Side-chain substitutions in a nanobody against a Pedobacter DUF4926 protein

The starting design is a nanobody of 115 residues, modelled against a DUF4926 domain-containing protein from Pedobacter, and it has no well-defined position on that target. All the structures and binding effects described here are predicted by computation, and none has been measured.

Target sequence: MEQLLGTYAQVHPLLNDPAGKQGQIGMITDIDIEGDNVYISFEKGQQALYSSNALFVLKKSDEISTNAISNLQKLSKEDFKTLLEISLKAQSILPINHKTALEMSTTNNAVRAHSQNLLQDKLGLVNNNQVEVEQRPIHRR

Starting nanobody sequence: QLQLVESGGGLVQAGGSMRLSCAASRNSDIVPDGWHRQAPGKQRELVAKILYSGTIYADSVKGRFTISRDNTKNTVYLQMNSLKVEDTAVYYCAALRRYRLGPYWGQGTQVTVSS

Co-folded model of the target and the binder:
């Protein structure tokens, strides 16, 4: 849990988000596990609370590399290289490298699927909250 | 308003104590998380913030003020001890709302510390 503070999350790209931050990346500044409230800070001092199933975070670096290797024949060469680069940056202790890795993880659906988790799943929380998402796929033209 | 109720405040002599409270409805999507203050002619400044990972205090109030939370009442409290004249200000509760950009502010509570 404290390992997540000061790291970054992407607001679910398909979230029907009244704050209008869907798909954007912000910093995790606090997590209330019991209440399922995740504090996200954006630029210009903007802040909001999200439930953990409204946020995507990076997988652990070894999980990303393992997923890339296990799916080598299903991935393009470029996506495979991108996943390995994300895994490398995710090993860094520097927050800017973690942010860059998360930005790279949003490149396309294949990269995202192998490099991100819902925060709820990473925390092992029971899904007691419902979030409203659009029905269309998140990848864009 | 109905979503954020501030209480406490008023006049107190220097060296005295006072407790402010800020409540949101239980099970509301509003989460109070701190206090700011604004003295006449000055900008609003952070006094205390309560995070689930810890607390933050302005240097000017450390050791004298204590912020706490009662989750069953969705309420935060600011216990102010050893009050000084320079603590005179309007104190604003700060809160966040789930899926809304914040911060949100209470109406403000005057605290006046007389010498």
């Amino acid at each position: 849990m404290e390992q997540l503070l000061g790291t970054y999350a992407q607001v679910h790209p398909l979230l029907n988000d009244p704050a209008g931050k869907q798909g954007q990346i912000g910093m995790i500044t606090d997590i209330d596990i019991e209440g399922d409230n995740v504090y996200i800070s954006f630029e210009k001092g903007q802040q909001a609370l999200y439930s953990s199933n409204a946020l995507f975070v990076l997988k652990k670096s070894d999980e990303i590399s393992t997923n890339a290797i296990s799916n080598l024949q299903k991935l393009s060469k470029e996506d495979f290289k991108t996943l390995l680069e994300i895994s490398l940056k995710a090993q860094s202790i520097l927050p800017i490298n973690h942010k860059t890795a998360l930005e790279m993880s949003t490149t396309n659906n294949a990269v995202r699927a192998h490099s991100q988790n819902l925060l709820q799943d990473k925390l092992g929380l029971v899904n007691n909250n419902q979030v409203e998402v659009e029905q269309r796929p998140i990848h864009r033209r | 308003q109905l979503q954020l109720v501030e209480s406490g405040g008023g006049l107190v002599q220097a060296g005295g104590s006072m407790r402010l409270s800020c409540a949101a409805s239980r099970n509301s999507d509003i989460v109070p998380d701190g206090w700011h203050r604004q003295a006449p002619g000055k900008q609003r400044e952070l006094v205390a913030k309560i995070l689930y990972s810890g607390t933050i205090y302005a240097d000017s109030v450390k050791g004298r003020f204590t912020i706490s939370r009662d989750n069953t009442k969705n309420t935060v409290y600011l216990q102010m001890n050893s009050l000084k004249v320079e603590d005179t200000a309007v104190y604003y509760c700060a809160a966040l709302r789930r899926y809304r950009l914040g911060p949100y502010w209470g109406q403000g509570t005057q605290v006046t510390v007389s010498s």

Residues are numbered sequentially along each chain, not by an antibody scheme. Every substitution is in one of the nanobody's binding loops, CDR1, CDR2 or CDR3. Each mutant is made from, and compared with, the best design so far, called the working design.

The first mutant changes tyrosine 99 to phenylalanine in CDR3 and is predicted to bind more weakly. The substitution removes only a hydroxyl group, but neither version sits reliably on the target, so no particular contact can be blamed. Tyr99 stays.

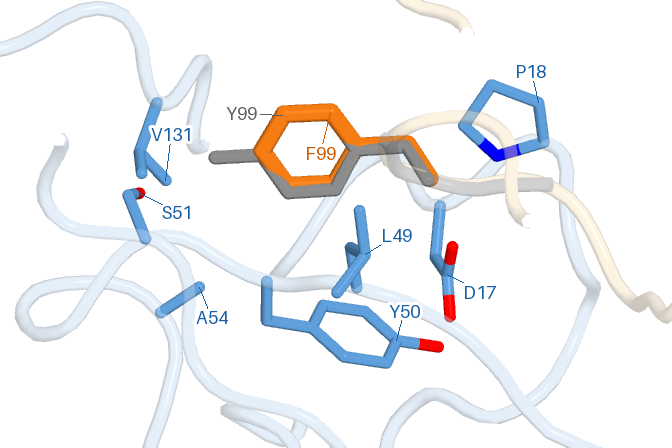
Tyrosine 99 to phenylalanine, with the old side chain in gray, the new one in orange, and target residues including Pro18, Tyr50 and Ser51 in blue. Each close-up shows one of several predicted models, with close polar atoms joined by dashes; the description keeps to bonds found in a majority of the models.

Changing leucine 96 to methionine, also in CDR3, is predicted to strengthen binding. The nanobody now takes up a definite position, with Met96 lying against target Tyr39, Gln47, Ala48 and Leu49. Methionine is longer than leucine and unbranched, which may let it follow this surface more closely. The mutant becomes the working design.

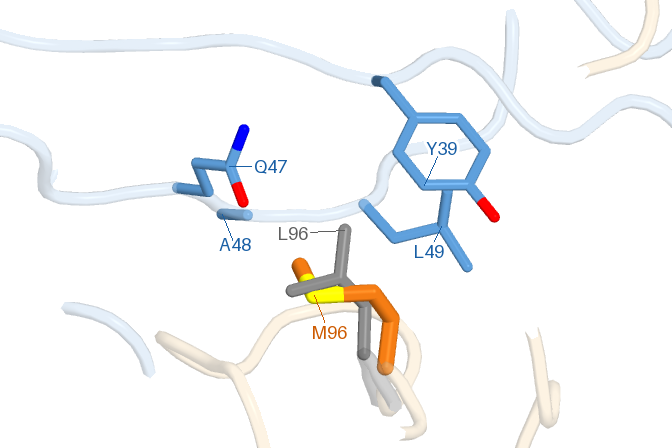
Leucine 96 to methionine, beside target Tyr39, Gln47, Ala48 and Leu49.

In CDR2, tyrosine 52 to phenylalanine leaves predicted binding about the same. Either ring rests on target Asp30, Ile31 and Asp32, and the nanobody backbone at this position hydrogen-bonds to Asp30 in both cases. The hydroxyl seems to add little at this stage, and the working design is unchanged.

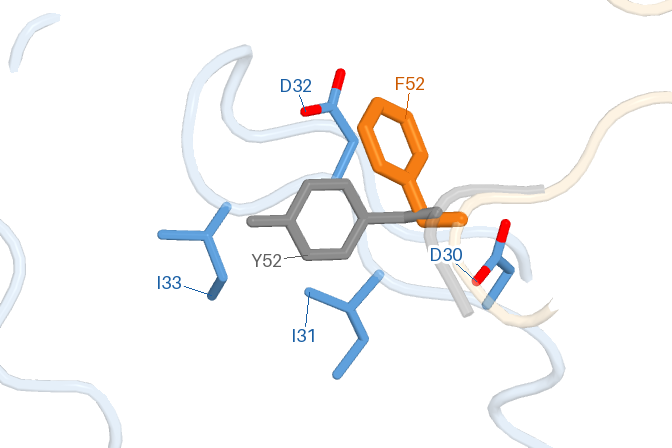
Tyrosine 52 to phenylalanine, with target Asp30, Ile31, Asp32 and Ile33.

Arginine 97 to leucine, in CDR3, gives a poorer predicted binder. Arg97 only grazes target Leu49, yet with leucine in its place the nanobody's position becomes uncertain. So faint a contact does not explain the loss. The substitution is dropped.

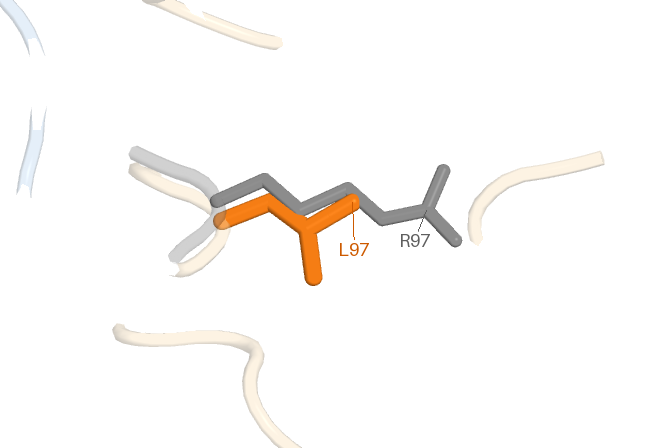
Arginine 97 to leucine, with no target residue near enough to be drawn.

With tyrosine 99 to valine, the nanobody is predicted to bind more weakly. In the working design, Tyr99 lies against target Pro18 and Tyr50, hydrogen-bonds to target Ser51, and pairs its backbone with those of target Ala19 and Leu49. The valine mutant has no settled placement, perhaps because a short, branched side chain supplies neither the ring's broad surface nor its hydroxyl. Tyr99 is retained.

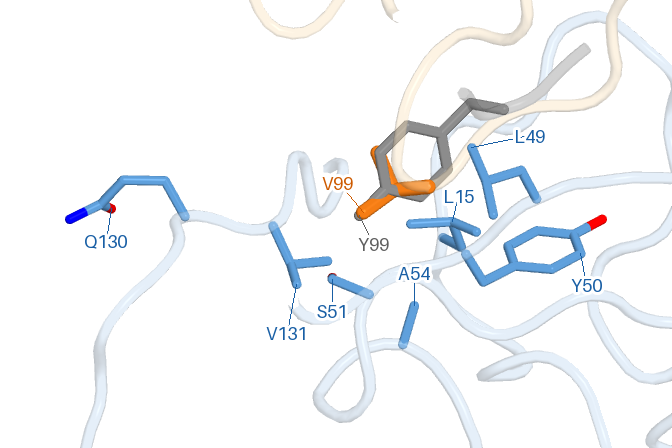
Tyrosine 99 to valine, among target residues including Leu15, Leu49, Tyr50 and Ser51.

The next mutant combines aspartate 33 to asparagine in CDR1 with leucine 101 to tyrosine in CDR3, and it is a poorer predicted binder. Beforehand, Asp33 hydrogen-bonds to target Tyr39, while Leu101 sits against target Ala19, Lys21 and Gln46. Afterwards, the complex cannot be modelled with confidence. The lost charge, the bulkier ring or both could be responsible, and neither substitution is kept.

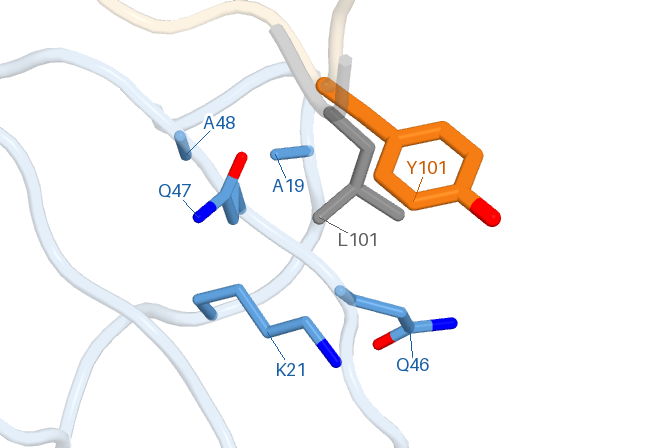
Leucine 101 to tyrosine, one of the paired substitutions, near target Ala19, Lys21 and Gln46.

Arginine 98 to lysine, in CDR3, is predicted to strengthen binding. Arg98 hydrogen-bonds to target Asn37 and the backbone of target Gly35, and leans on target Leu49. Lysine keeps the Asn37 and Leu49 contacts, shifts the backbone bond to target Asp36, and adds packing and a hydrogen bond with target Ser51. Both side chains are positive, so the gain plausibly comes from the way lysine's compact tip fits among these polar groups. Lys98 joins the working design.

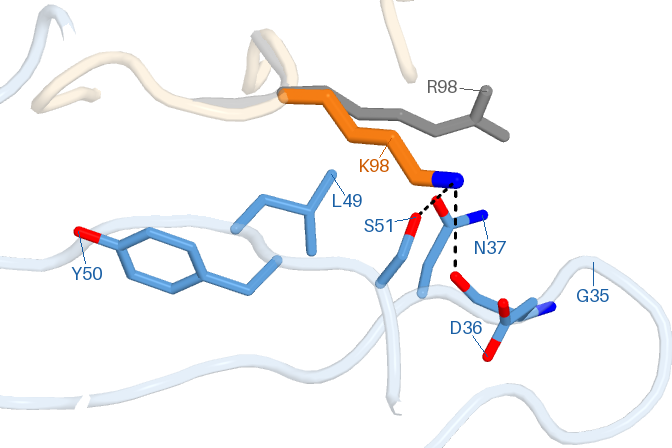
Arginine 98 to lysine, with target Gly35, Asp36, Asn37, Leu49, Tyr50 and Ser51.

Back in CDR2, tyrosine 52 to leucine is predicted to weaken binding. Tyr52 covers target Asp30, Ile31 and Asp32, and in the current working design it also hydrogen-bonds to Asp32. Leucine preserves the backbone bond to Asp30 but packs only against Ile31. A branched hydrocarbon is probably a poor neighbour for the flanking aspartates, and the mutant is set aside.

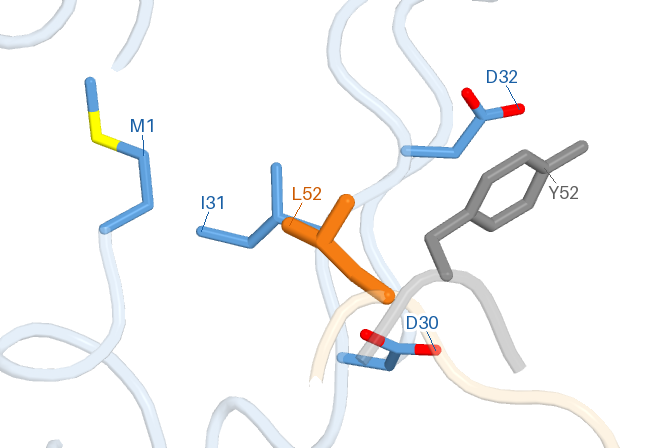
Tyrosine 52 to leucine, near target Met1, Asp30, Ile31 and Asp32.

At the same position, tyrosine 52 to serine makes a better predicted binder. Serine retains the backbone bond to target Asp30 and rests against target Asp32, while the nanobody's Leu51 gains contact with target Tyr39. A small polar residue may suit this acidic stretch and let the loop settle closer, making up for the ring contacts it gives away. Ser52 is carried forward.

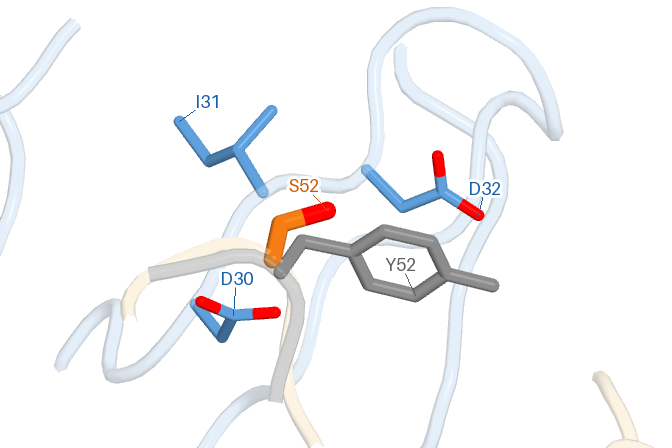
Tyrosine 52 to serine, alongside target Asp30, Ile31 and Asp32.

Serine 28 to proline, in CDR1, makes no clear difference to predicted binding. Neither residue has a lasting contact with the target, and the loop appears to tolerate proline's rigidity without profiting from it. The working design keeps Ser28.

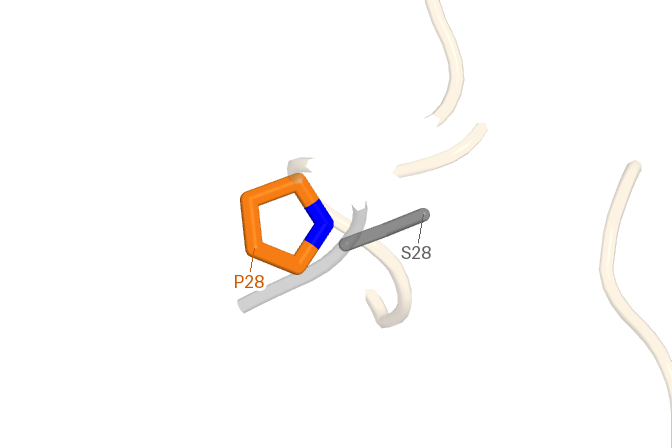
Serine 28 to proline, with no target residue within drawing range.

Changing methionine 96 to threonine is predicted to weaken binding greatly. Met96 spans target Tyr39, Gln47, Ala48 and Leu49, whereas the threonine mutant loses its defined position altogether. Threonine, like the original leucine, is branched and shorter than methionine, which suggests that this patch calls for reach and flexibility. Met96 remains.

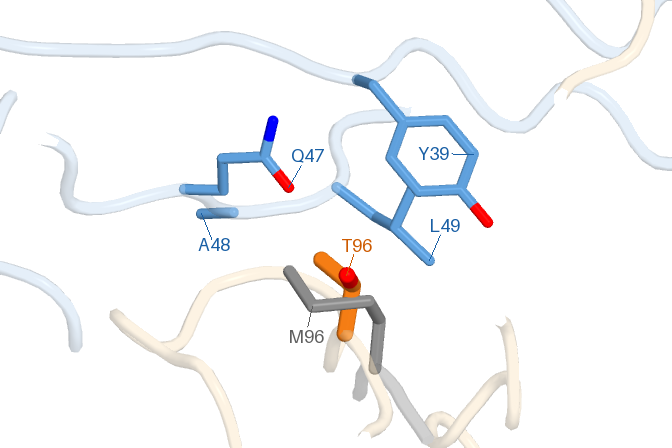
Methionine 96 to threonine, facing target Tyr39, Gln47, Ala48 and Leu49.

Tyrosine 99 to valine comes up again, now in the updated working design, and yields a far poorer predicted binder. Like tyrosine, valine touches target Leu15, Pro18 and Tyr50 and pairs with the backbone of target Leu49. However, the backbone pairing with target Ala19 goes, and a bond between backbones replaces tyrosine's hydrogen bond to target Ser51.

The effects spread along the nanobody: Lys98 loses its own bond to Ser51, and Leu101 comes away from target Ala19 and Lys21. New bonds from nanobody Ser52 and Lys98 to the target backbone, at Ile31 and Gly35 respectively, evidently do not compensate. Tyr99 seems to hold its neighbours in place, and it is kept.

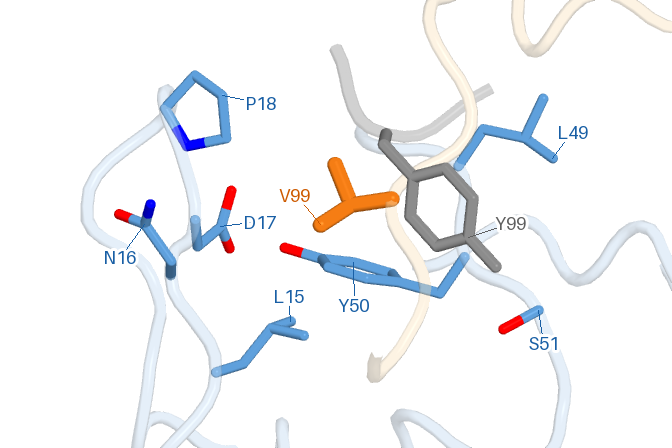
Tyrosine 99 to valine, with target residues including Leu15, Pro18, Tyr50 and Ser51.

A mutant carrying tyrosine 99 to leucine is predicted to bind much more weakly. Of tyrosine's contacts, only the backbone pairing with target Leu49 and the packing against target Tyr50 survive. Nanobody Lys98 again loses its bond to target Ser51, and Leu101 parts from target Lys21. A larger aliphatic side chain thus appears no substitute for the hydroxyl-bearing ring, and Tyr99 stays.

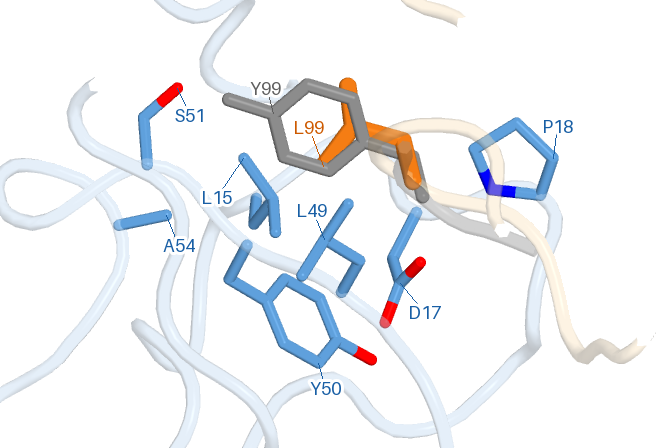
Tyrosine 99 to leucine, shown with target Leu15, Pro18, Leu49, Tyr50 and their neighbours.

Isoleucine 56 to serine in CDR2, together with arginine 97 to isoleucine in CDR3, gives a mutant predicted to bind more tightly. Position 56 makes no consistent target contact before or after, and Ile97 merely brushes target Leu49, as arginine did. The contacts do not account for the gain, and neither substitution can be credited alone. Leucine fared poorly at position 97 in an earlier working design, so there is no simple case for hydrophobicity there either. Both substitutions enter the working design.

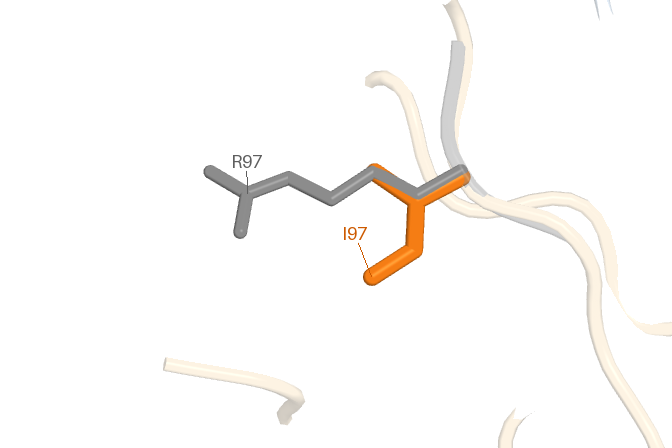
Arginine 97 to isoleucine, one of the paired substitutions, with no target residue close enough to show.

Predicted binding is essentially unchanged by arginine 100 to tyrosine in CDR3. Both side chains lie against target Pro18, so this contact seems to depend little on a positive charge. Arg100 is left in place.

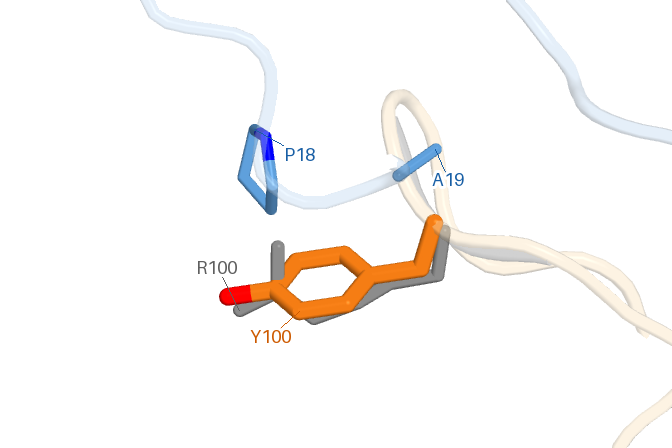
Arginine 100 to tyrosine, next to target Pro18 and Ala19.

One residue along, leucine 101 to aspartate is predicted to weaken binding. Leucine nestles against target Ala19, Lys21 and Gln46, while aspartate makes only glancing contact with target Ala19, Gln47 and Ala48. A nearby lysine might seem to invite an acid, but no salt bridge appears. The site more likely rewards nonpolar packing, which the hydrocarbon portions of lysine and glutamine can also provide. Leu101 is retained.

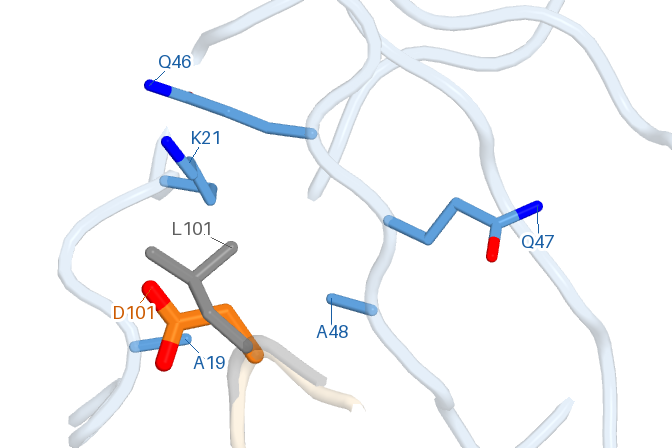
Leucine 101 to aspartate, with target Ala19, Lys21, Gln46, Gln47 and Ala48.

Isoleucine 97 to valine produces neither a better nor a poorer predicted binder. Each only skims target Leu49, so trimming a carbon removes little from the interface. The working design keeps Ile97.

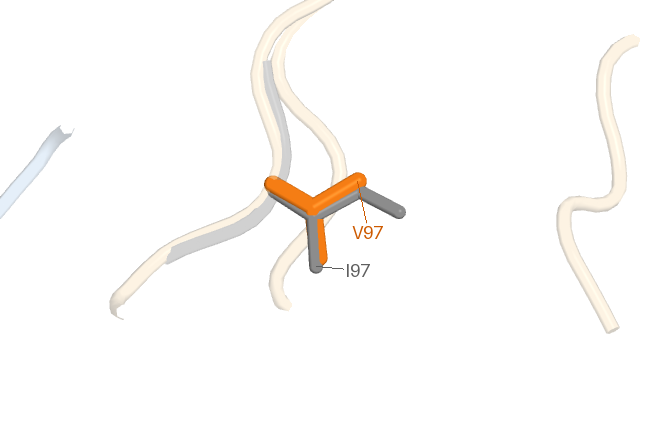
Isoleucine 97 to valine, with no target residue near enough to appear.

With aspartate 33 to valine in CDR1, the nanobody is predicted to bind more weakly. Asp33 both touches target Tyr39 and hydrogen-bonds to it. Valine preserves the touch, but its side chain cannot accept a hydrogen bond, which probably explains the loss. Asp33 stays.

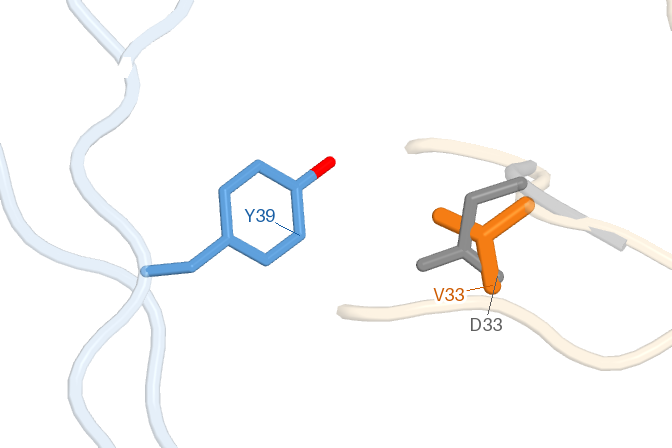
Aspartate 33 to valine, beside target Tyr39.

The best design overall carries tyrosine 52 to serine, isoleucine 56 to serine, leucine 96 to methionine, arginine 97 to isoleucine and arginine 98 to lysine. It is a far better predicted binder than the starting design, and its interface is modelled with confidence.

Final nanobody sequence: QLQLVESGGGLVQAGGSMRLSCAASRNSDIVPDGWHRQAPGKQRELVAKILSSGTSYADSVKGRFTISRDNTKNTVYLQMNSLKVEDTAVYYCAAMIKYRLGPYWGQGTQVTVSS

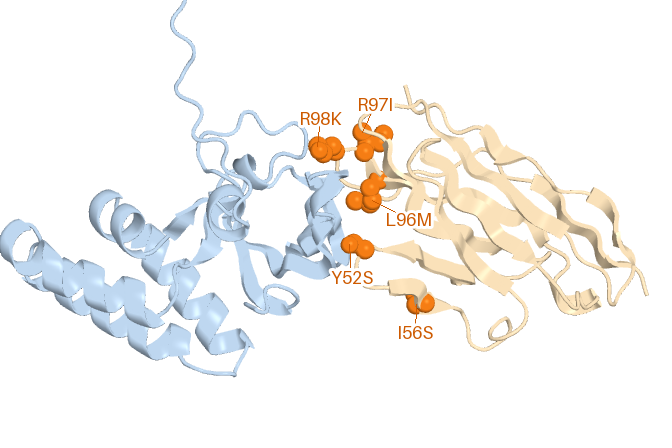
The whole final complex, with the target in pale blue, the nanobody in pale orange, and the side chains that differ from the start as orange spheres.

Against this target, the predictions favor an interface built around CDR3, laid along the target segment from Gln47 to Ser51. The backbones of nanobody Tyr99 and Gly102 pair with those of target Leu49 and Gln47. Position 96 does best with long, flexible methionine, reaching across target Tyr39 and Gln47 to Leu49. Position 98 prefers lysine to arginine for bonding to target Asp36, Asn37 and Ser51. Position 99 favors tyrosine, which packs against target Leu15, Pro18 and Tyr50 and also bonds to Ser51, and position 101 suits nonpolar leucine against target Ala19, Lys21 and Gln46.

In the other loops, the predictions favor small polar side chains at key spots: aspartate at position 33 to bond with target Tyr39, and serine at position 52 beside the acidic stretch from target Asp30 to Asp32. Nanobody Val31, Leu51 and Ser53 also meet the target, though no alternatives are tested there. Positions 28 and 100 tolerate the substitutions tried, and position 97 accepts isoleucine or valine when Ser56 is present.

The predictions disfavor shorter, branched residues at position 96, phenylalanine or aliphatic residues at 99, leucine at 52, aspartate at 101 and valine at 33, as well as leucine at 97 in the one design where it is tried. The largest predicted losses come from replacing Met96 or Tyr99, which makes these the nanobody residues most worth preserving.